Researcher: The target is a GyrI-like domain-containing protein from Thomasclavelia ramosa, with this sequence: MECLKYQDHQLHLQLKEIPEIYIAYVRQQGLADQAAFMRRFSELNTLCRKNNLEPIGNIMARYYDDYQQYDPDCADVEVSIQIDLNHEIGGVVRKEPGYLCVSALHYGPYRDEYKTYTLMMEWMKKNNLVMCGPALEYYLIDPIFTNDENEFVTELRIPVKSI

The starting design is an 84-residue minibinder: MSRRESKFEGSPELERLSREIESRIRSAGYSGSLELTEPLKRVAQRYLDSRGFESVDEMSDDDKDMVAKLVVIAILIGMYDNNQ

Folding the sequences together gives this model.
């Protein structure tokens, strides 16, 4: 089933099916600011080069924190990118199963994402959907493309299931 | 390191910050109960402590928006845990 595209003007909020892919990944605890993400991305690029991996698409981030133990200076964040492979490489490439998610486009600075996540949560509540996996950010326009944070575009994904 | 050693724990400053964070999240459209629970205040407290703020009044609007983001992420994680 294709995604239902009933777009409001800014968010493109929709229910979306994400296919199974293989990803190269780097998961580490640390700051979640822009500099720390660029460091994680650099490590991911190095990992890909060392293993002769061919990336497809854009960088992603996943948040794994348990809120009862959450420390904003030691966030458990995984950065990843799809790889053109059909098999795993232990500690380097894993299979990411397909999933259903609520998807929204976030325009502008990352610090404003709470506004978009809040709208997604309210939409989930109205549609009897609950989160069933880590939130994921897919970076469409990021600091590699522009120094103007008002130009950033990020797809926010919340994996969901029906209540 | 002890996570209970904070100058902000139980303080009027933390209560004020928590109400302001709640206000920002509700202005974004949140309709759930976001009463100042210990886990959510803990996120705000850790942000203050980890950045070395001497008082809440030193925080910028950008800092407060970042705390709001961290709080919303904590709410999302709690929804996930409650449904497993």
């Amino acid at each position: 089933m294709e995604c239902l595209k009933y777009q409001d003007h800014q968010l493109h909020l929709q229910l979306k099916e994400i296919p199974e892919i293989y990803i190269a990944y780097v998961r580490q605890q640390g700051l979640a600011d822009q500099a720390a993400f660029m460091r994680r991305f650099s490590e991911l690029n190095t990992l890909c080069r060392k293993n002769n991996l061919e990336p497809i698409g854009n960088i992603m981030a996943r948040y794994y924190d348990d809120y009862q133990q959450y420390d904003p200076d030691c966030a458990d964040v995984e950065v990843s990118i799809q790889i053109d492979l059909n098999h795993e490489i232990g500690g380097v490439v894993r299979k990411e199963p397909g999933y259903l998610c609520v998807s929204a486009l976030h325009y502008g600075p990352y610090r404003d994402e709470y506004k978009t996540y809040t709208l997604m949560m309210e939409w989930m509540k109205k549609n009897n959907l609950v989160m069933c996996g880590p939130a994921l950010e897919y970076y469409l326009i990021d600091p590699i493309f522009t120094n103007d944070e008002n130009e950033f575009v990020t797809e926010l994904r919340i994996p969901v299931k029906s209540i | 390191m002890s996570r209970r050693e904070s100058k902000f724990e139980g303080s009027p400053e933390l209560e004020r910050l928590s109400r302001e964070i709640e206000s920002r999240i509700r202005s974004a459209g949140y309709s759930g109960s976001l009463e100042l629970t210990e886990p959510l205040k803990r996120v705000a407290q850790r942000y203050l402590d980890s950045r070395g703020f001497e008082s809440v009044d030193e925080m910028s609007d950008d800092d407060k928006d970042m705390v709001a983001k961290l709080v919303v992420i904590a709410i999302l994680i709690g929804m996930y845990d409650n449904n497993q």

How does it sit?

Modeller: Its third helix lies across the target's Y114, Y117, M121 and M131. Its first helix meets the target's Y114, K115 and T118, and its second reaches the loop carrying the target's Y67, Y70 and P72. None of these binders has been made or tested, so structures and binding effects alike are predictions. Each mutation goes into the template, the best design so far.

Researcher: Binder I77, in the third helix, rests against the target's D65, D66 and Y67. In what direction, if any, would I77M move binding?

Modeller: Sharply downward, in the prediction. The variant has no reliable placement on the target. Methionine is also hydrophobic, so this spot may depend on isoleucine's compact, branched shape.

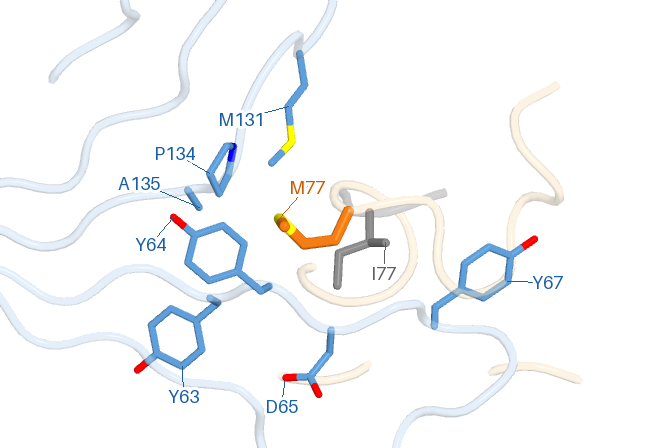
Binder I77M overlaid on the template's pose near target Y63, D65, Y67 and M131, with the old side chain gray, the new one orange and target residues blue. Throughout, dashed lines are the polar contacts of just the one model drawn; a bond that most other predictions lack is treated as absent in the text.

Researcher: Binder I73, in the same helix, has no consistent target contact. Say what I73V does to the interaction.

Modeller: It is predicted to loosen it. Valine makes no lasting contact either, and binder R46 comes off the target's P72. The shorter side chain may leave a gap that unsettles nearby packing.

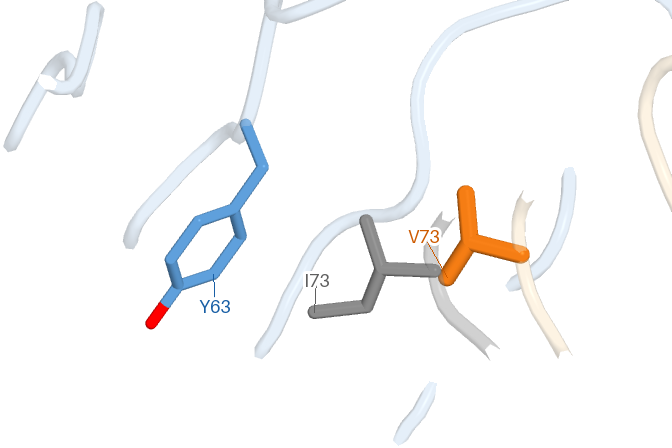
Binder I73V beside target Y63.

Researcher: Further along, binder Y80 lies on the target's M131, C132 and G133. What is the binding consequence of Y80S?

Modeller: Decline, as modelled. Serine only grazes the target's V130 and M131. Binder R46 gains contacts with the target's Q69 and Y70, but these apparently cannot replace the broad surface of the ring.

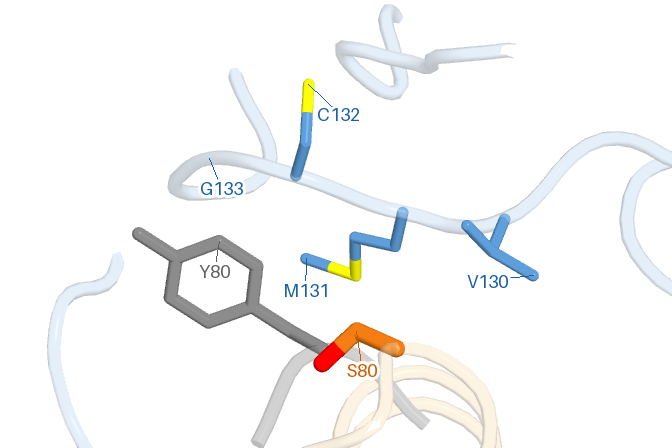
Binder Y80S with target V130, M131, C132 and G133.

Researcher: Binder V43, in the second helix, just brushes the target's Y70. Which way would V43L move binding?

Modeller: It is expected to stay about where it is. Leucine does pack against the target's Y70, but that contact brings no clear advantage, and the template keeps valine.

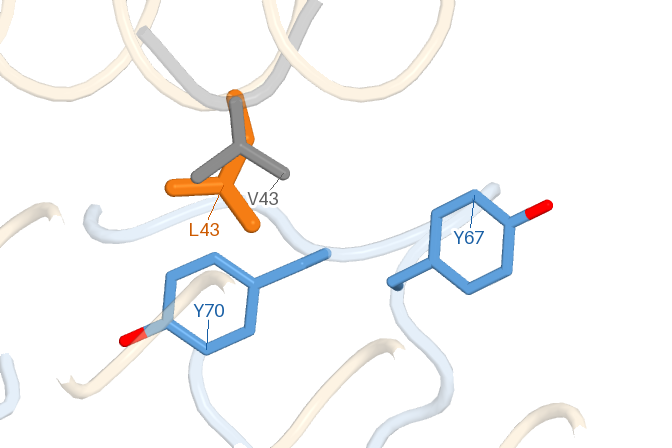
Binder V43L with target Y67 and Y70.

Researcher: Binder A28, in the first helix, sits against the target's K115 and T118. What does A28G do to the interaction?

Modeller: It loosens the modelled interaction. Glycine makes a backbone hydrogen bond to the target's T118, but the packing is gone. Losing the methyl group probably costs both a close fit and some helix stability.

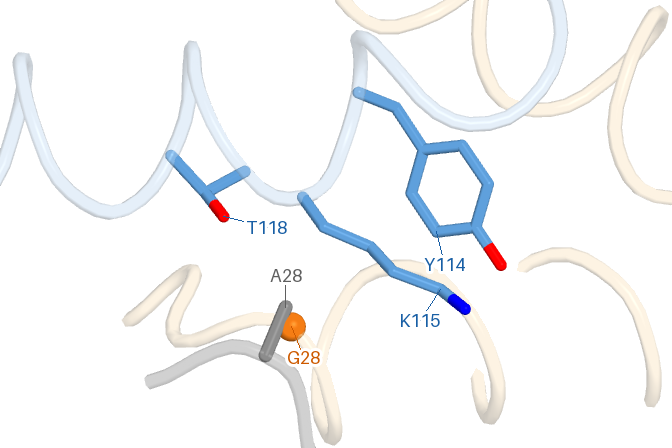
Binder A28G with target Y114, K115 and T118.

Researcher: The binder's own D65, in the third helix, packs against and hydrogen-bonds to the target's Y114, near the like charge of target D112. What follows for binding with D65F?

Modeller: A steep predicted decline, with no dependable bound arrangement. Phenylalanine removes the charge repulsion, but it cannot make that hydrogen bond and may be too bulky here.

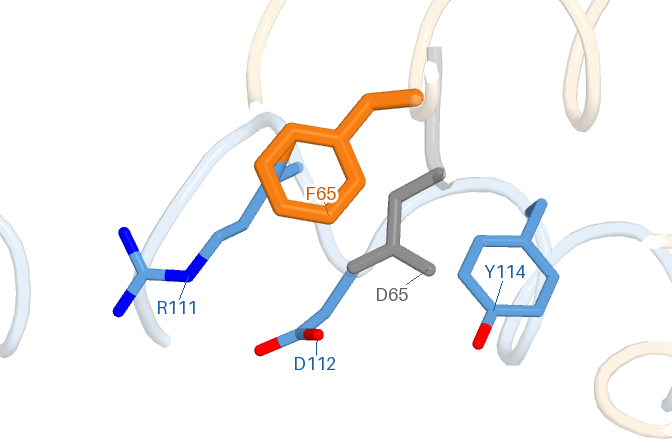
Binder D65F with target R111, D112 and Y114.

Researcher: Binder S50, in the second helix, lightly touches the target's P72 and D73. Where would S50Y take binding?

Modeller: Far downward, by the prediction, and the binder's position becomes uncertain. A large ring may not fit beside this target loop, though so faint an original contact says little about the cause.

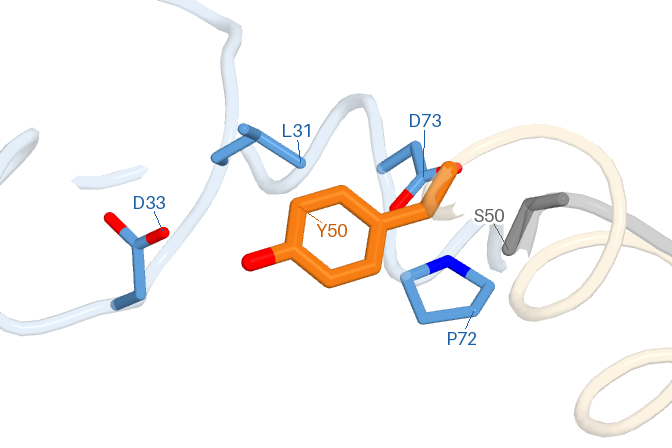
Binder S50Y overlaid on the template's pose near target L31, D33, P72 and D73.

Researcher: Binder M79, in the third helix, leans on the target's M121. How does M79E affect the interaction?

Modeller: It is expected to loosen it greatly, and no convincing complex emerges. Glutamate would press a charge against a nonpolar side chain, probably giving up water with no partner to compensate.

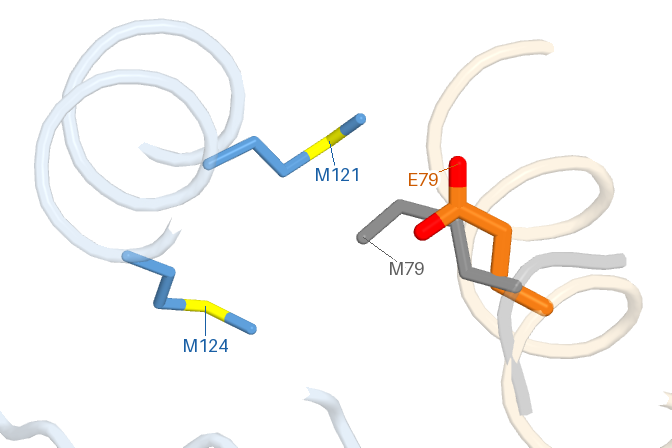
Binder M79E with target M121 and M124.

Researcher: Back to binder I77, against the target's D65, D66 and Y67. Give me a word for binding with I77E.

Modeller: Decline, and the predicted drop is large. The variant has no trustworthy pose. Like methionine, glutamate lacks isoleucine's shape, and it would also bring negative charge toward the target's aspartates.

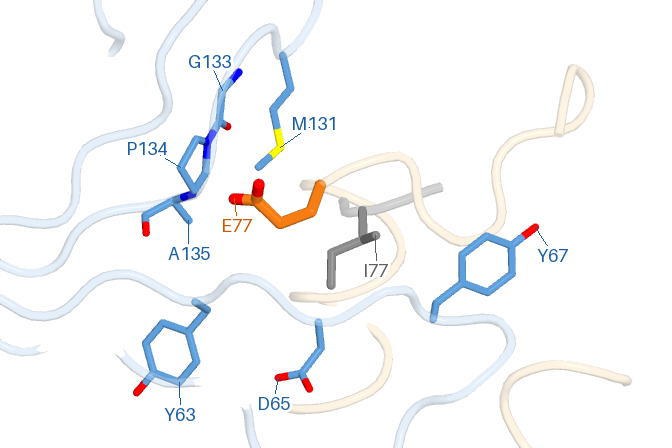
Binder I77E overlaid on the template's pose near target Y63, D65, Y67 and M131.

Researcher: Binder G29, in the loop after the first helix, skims the target's T118 and E122. In what direction, if any, does G29L move binding?

Modeller: Steeply downward in the model, leaving the docking unresolved. Glycine allows backbone angles that leucine handles poorly, so the turn may distort, or the side chain may crowd the target helix.

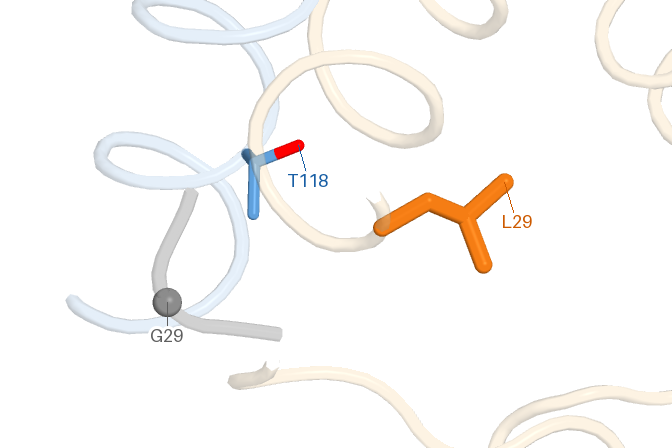
Binder G29L overlaid on the template's pose beside target T118.

Researcher: Binder Y47, in the second helix, makes only glancing contact with the target's P72. Say what Y47L does to the interaction.

Modeller: The computed interaction loosens. Yet leucine packs on the target's P72, and binder R46 gains contact with target D71, so the contacts don't explain the loss. Tyrosine may help support the binder's own fold.

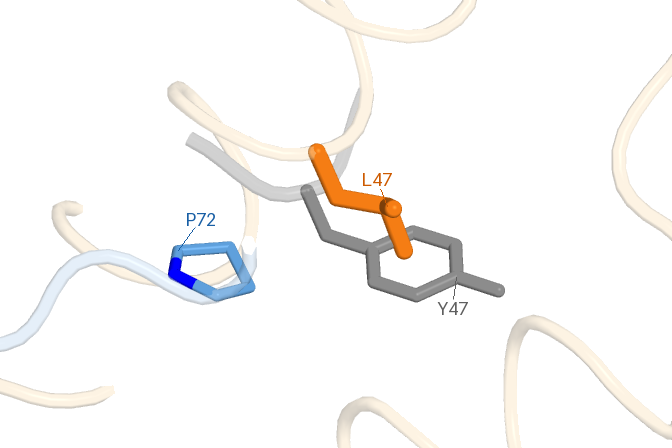
Binder Y47L beside target P72.

Researcher: Return to binder Y80, covering the target's M131, C132 and G133. How would you sum up binding for Y80I?

Modeller: A predicted decline. Isoleucine keeps the target's M131 and C132 but misses G133. Binder K69 and I73 gain contacts, while binder I77 loses the target's Y67. Together with the serine variant, this suggests that the ring's reach and flat face matter beyond simple hydrophobicity.

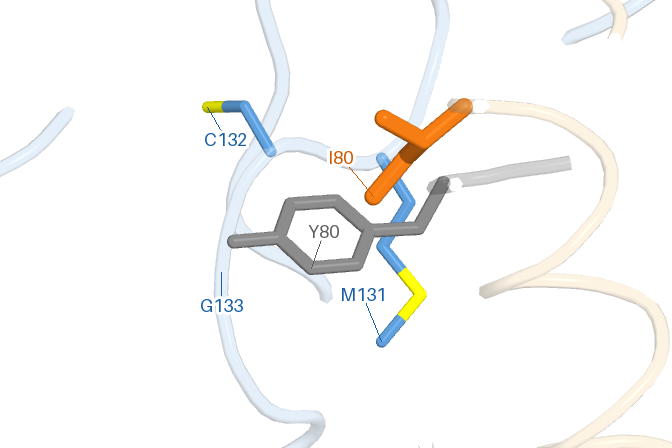
Binder Y80I with target M131, C132 and G133.

Researcher: Binder A68, in the third helix, nestles against the target's Y114. Which way does A68R move binding?

Modeller: Far downward, as computed, with no credible placement. Alanine lets the helix come close to that ring, and there is probably no room for a long, charged arginine.

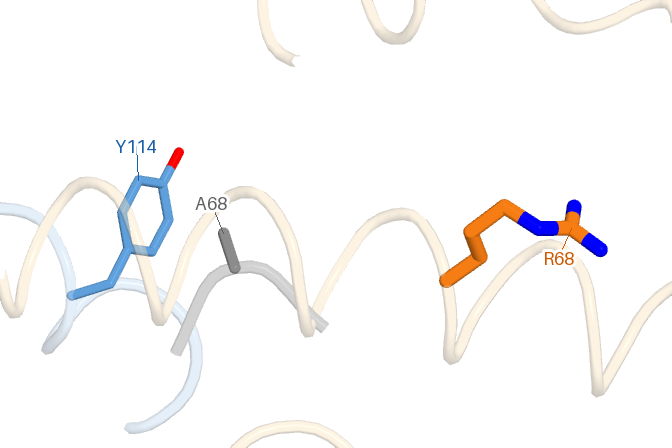
Binder A68R overlaid on the template's pose beside target Y114.

Researcher: Binder L40, in the second helix, has no persistent target contact. What does L40E do to the interaction?

Modeller: It is predicted to tighten it greatly, and this variant becomes the template. Glutamate packs against and hydrogen-bonds to the target's Y67, which also gains a hydrogen bond from binder T37. Binder R46 trades its backbone hydrogen bond with target Y70 for a salt bridge to target D71, and binder A74 leaves target Y67. A carboxylate suits a tyrosine hydroxyl, so the gain probably comes from anchoring this loop.

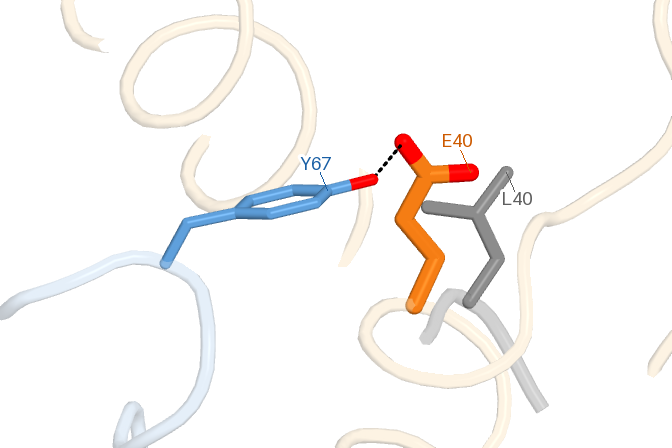
Binder L40E beside target Y67.

Researcher: In this template, binder I73 touches the target's Y63 and Y70. What is the binding consequence of I73M?

Modeller: Improvement, in the prediction, so it joins E40 in the template. Methionine keeps those contacts and reaches the target's Y117. Binder R51 gains a salt bridge to target D73, and binder M79 and Y80 extend to target M131 and P134 respectively, though binder N83 leaves target V130. A longer, flexible side chain seems to fill the space among the tyrosines, consistent with shorter valine faring worse.

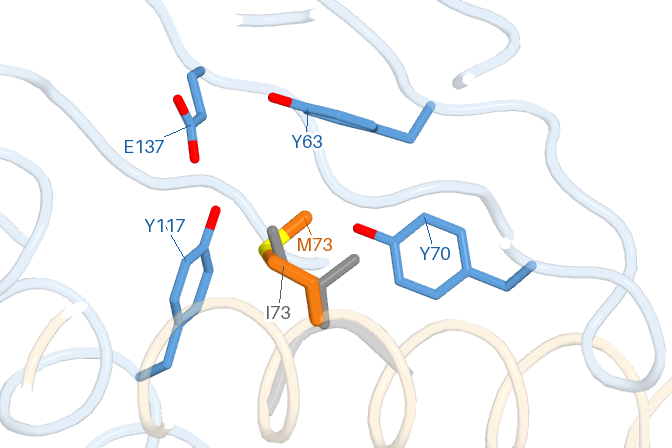
Binder I73M with target Y63, Y70, Y117 and E137.

Researcher: Binder I77 now packs against the target's D65, Y67 and Y70. Where would I77R take binding?

Modeller: Downward, as modelled, so isoleucine stays. Arginine forms a salt bridge with the target's D66 and touches Q68, but the binder shifts, and its T37 and P39 lose the target's Y67. As with methionine and glutamate, a longer side chain seems unable to reproduce isoleucine's fit, even with a complementary charge.

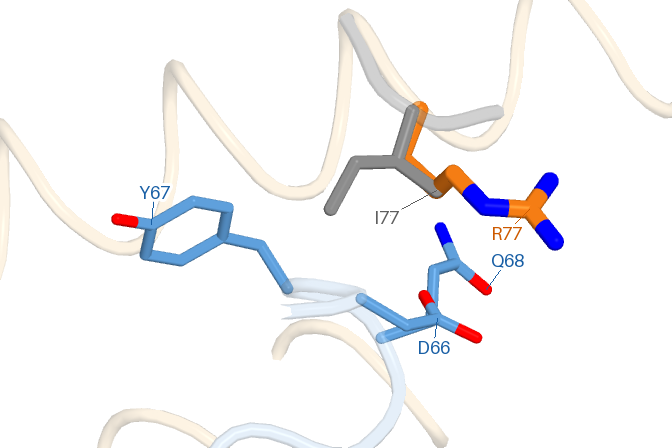
Binder I77R with target D66, Y67 and Q68, the template overlaid on the variant's pose.

Researcher: Which design comes out best overall?

Modeller: The one carrying L40E and I73M. It is predicted to bind far better than the start, with a confidently modelled interface. Its sequence is: MSRRESKFEGSPELERLSREIESRIRSAGYSGSLELTEPEKRVAQRYLDSRGFESVDEMSDDDKDMVAKLVVMAILIGMYDNNQ

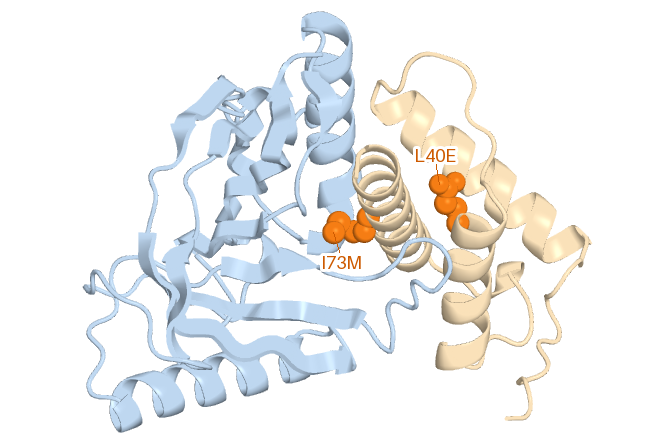
The final complex, with the target pale blue, the binder pale orange and the side chains that differ from the start as orange spheres.

Researcher: What does this target want from a binder?

Modeller: The predictions favor a closely fitted hydrophobic face on the binder's third helix: flexible M73 among the target's tyrosines, branched I77 against target Y67 and Y70, nonpolar M79 on target M121, and aromatic Y80 along target M131 to P134. Binder V72 and L76 also belong to this face, though no variant probes them.

Around it, they favor polar partners for the target's tyrosines, with binder E40 bonding to target Y67 and binder D65 to target Y114. They also favor keeping the binder's small A28, G29, S50 and A68, along with its Y47.

The changes to avoid, by these predictions, are bulk at binder positions 29, 50, 65 and 68, charge at 77 or 79, and smaller side chains at 28, 47, 73 or 80. An extra contact, even a salt bridge, does not by itself improve predicted binding.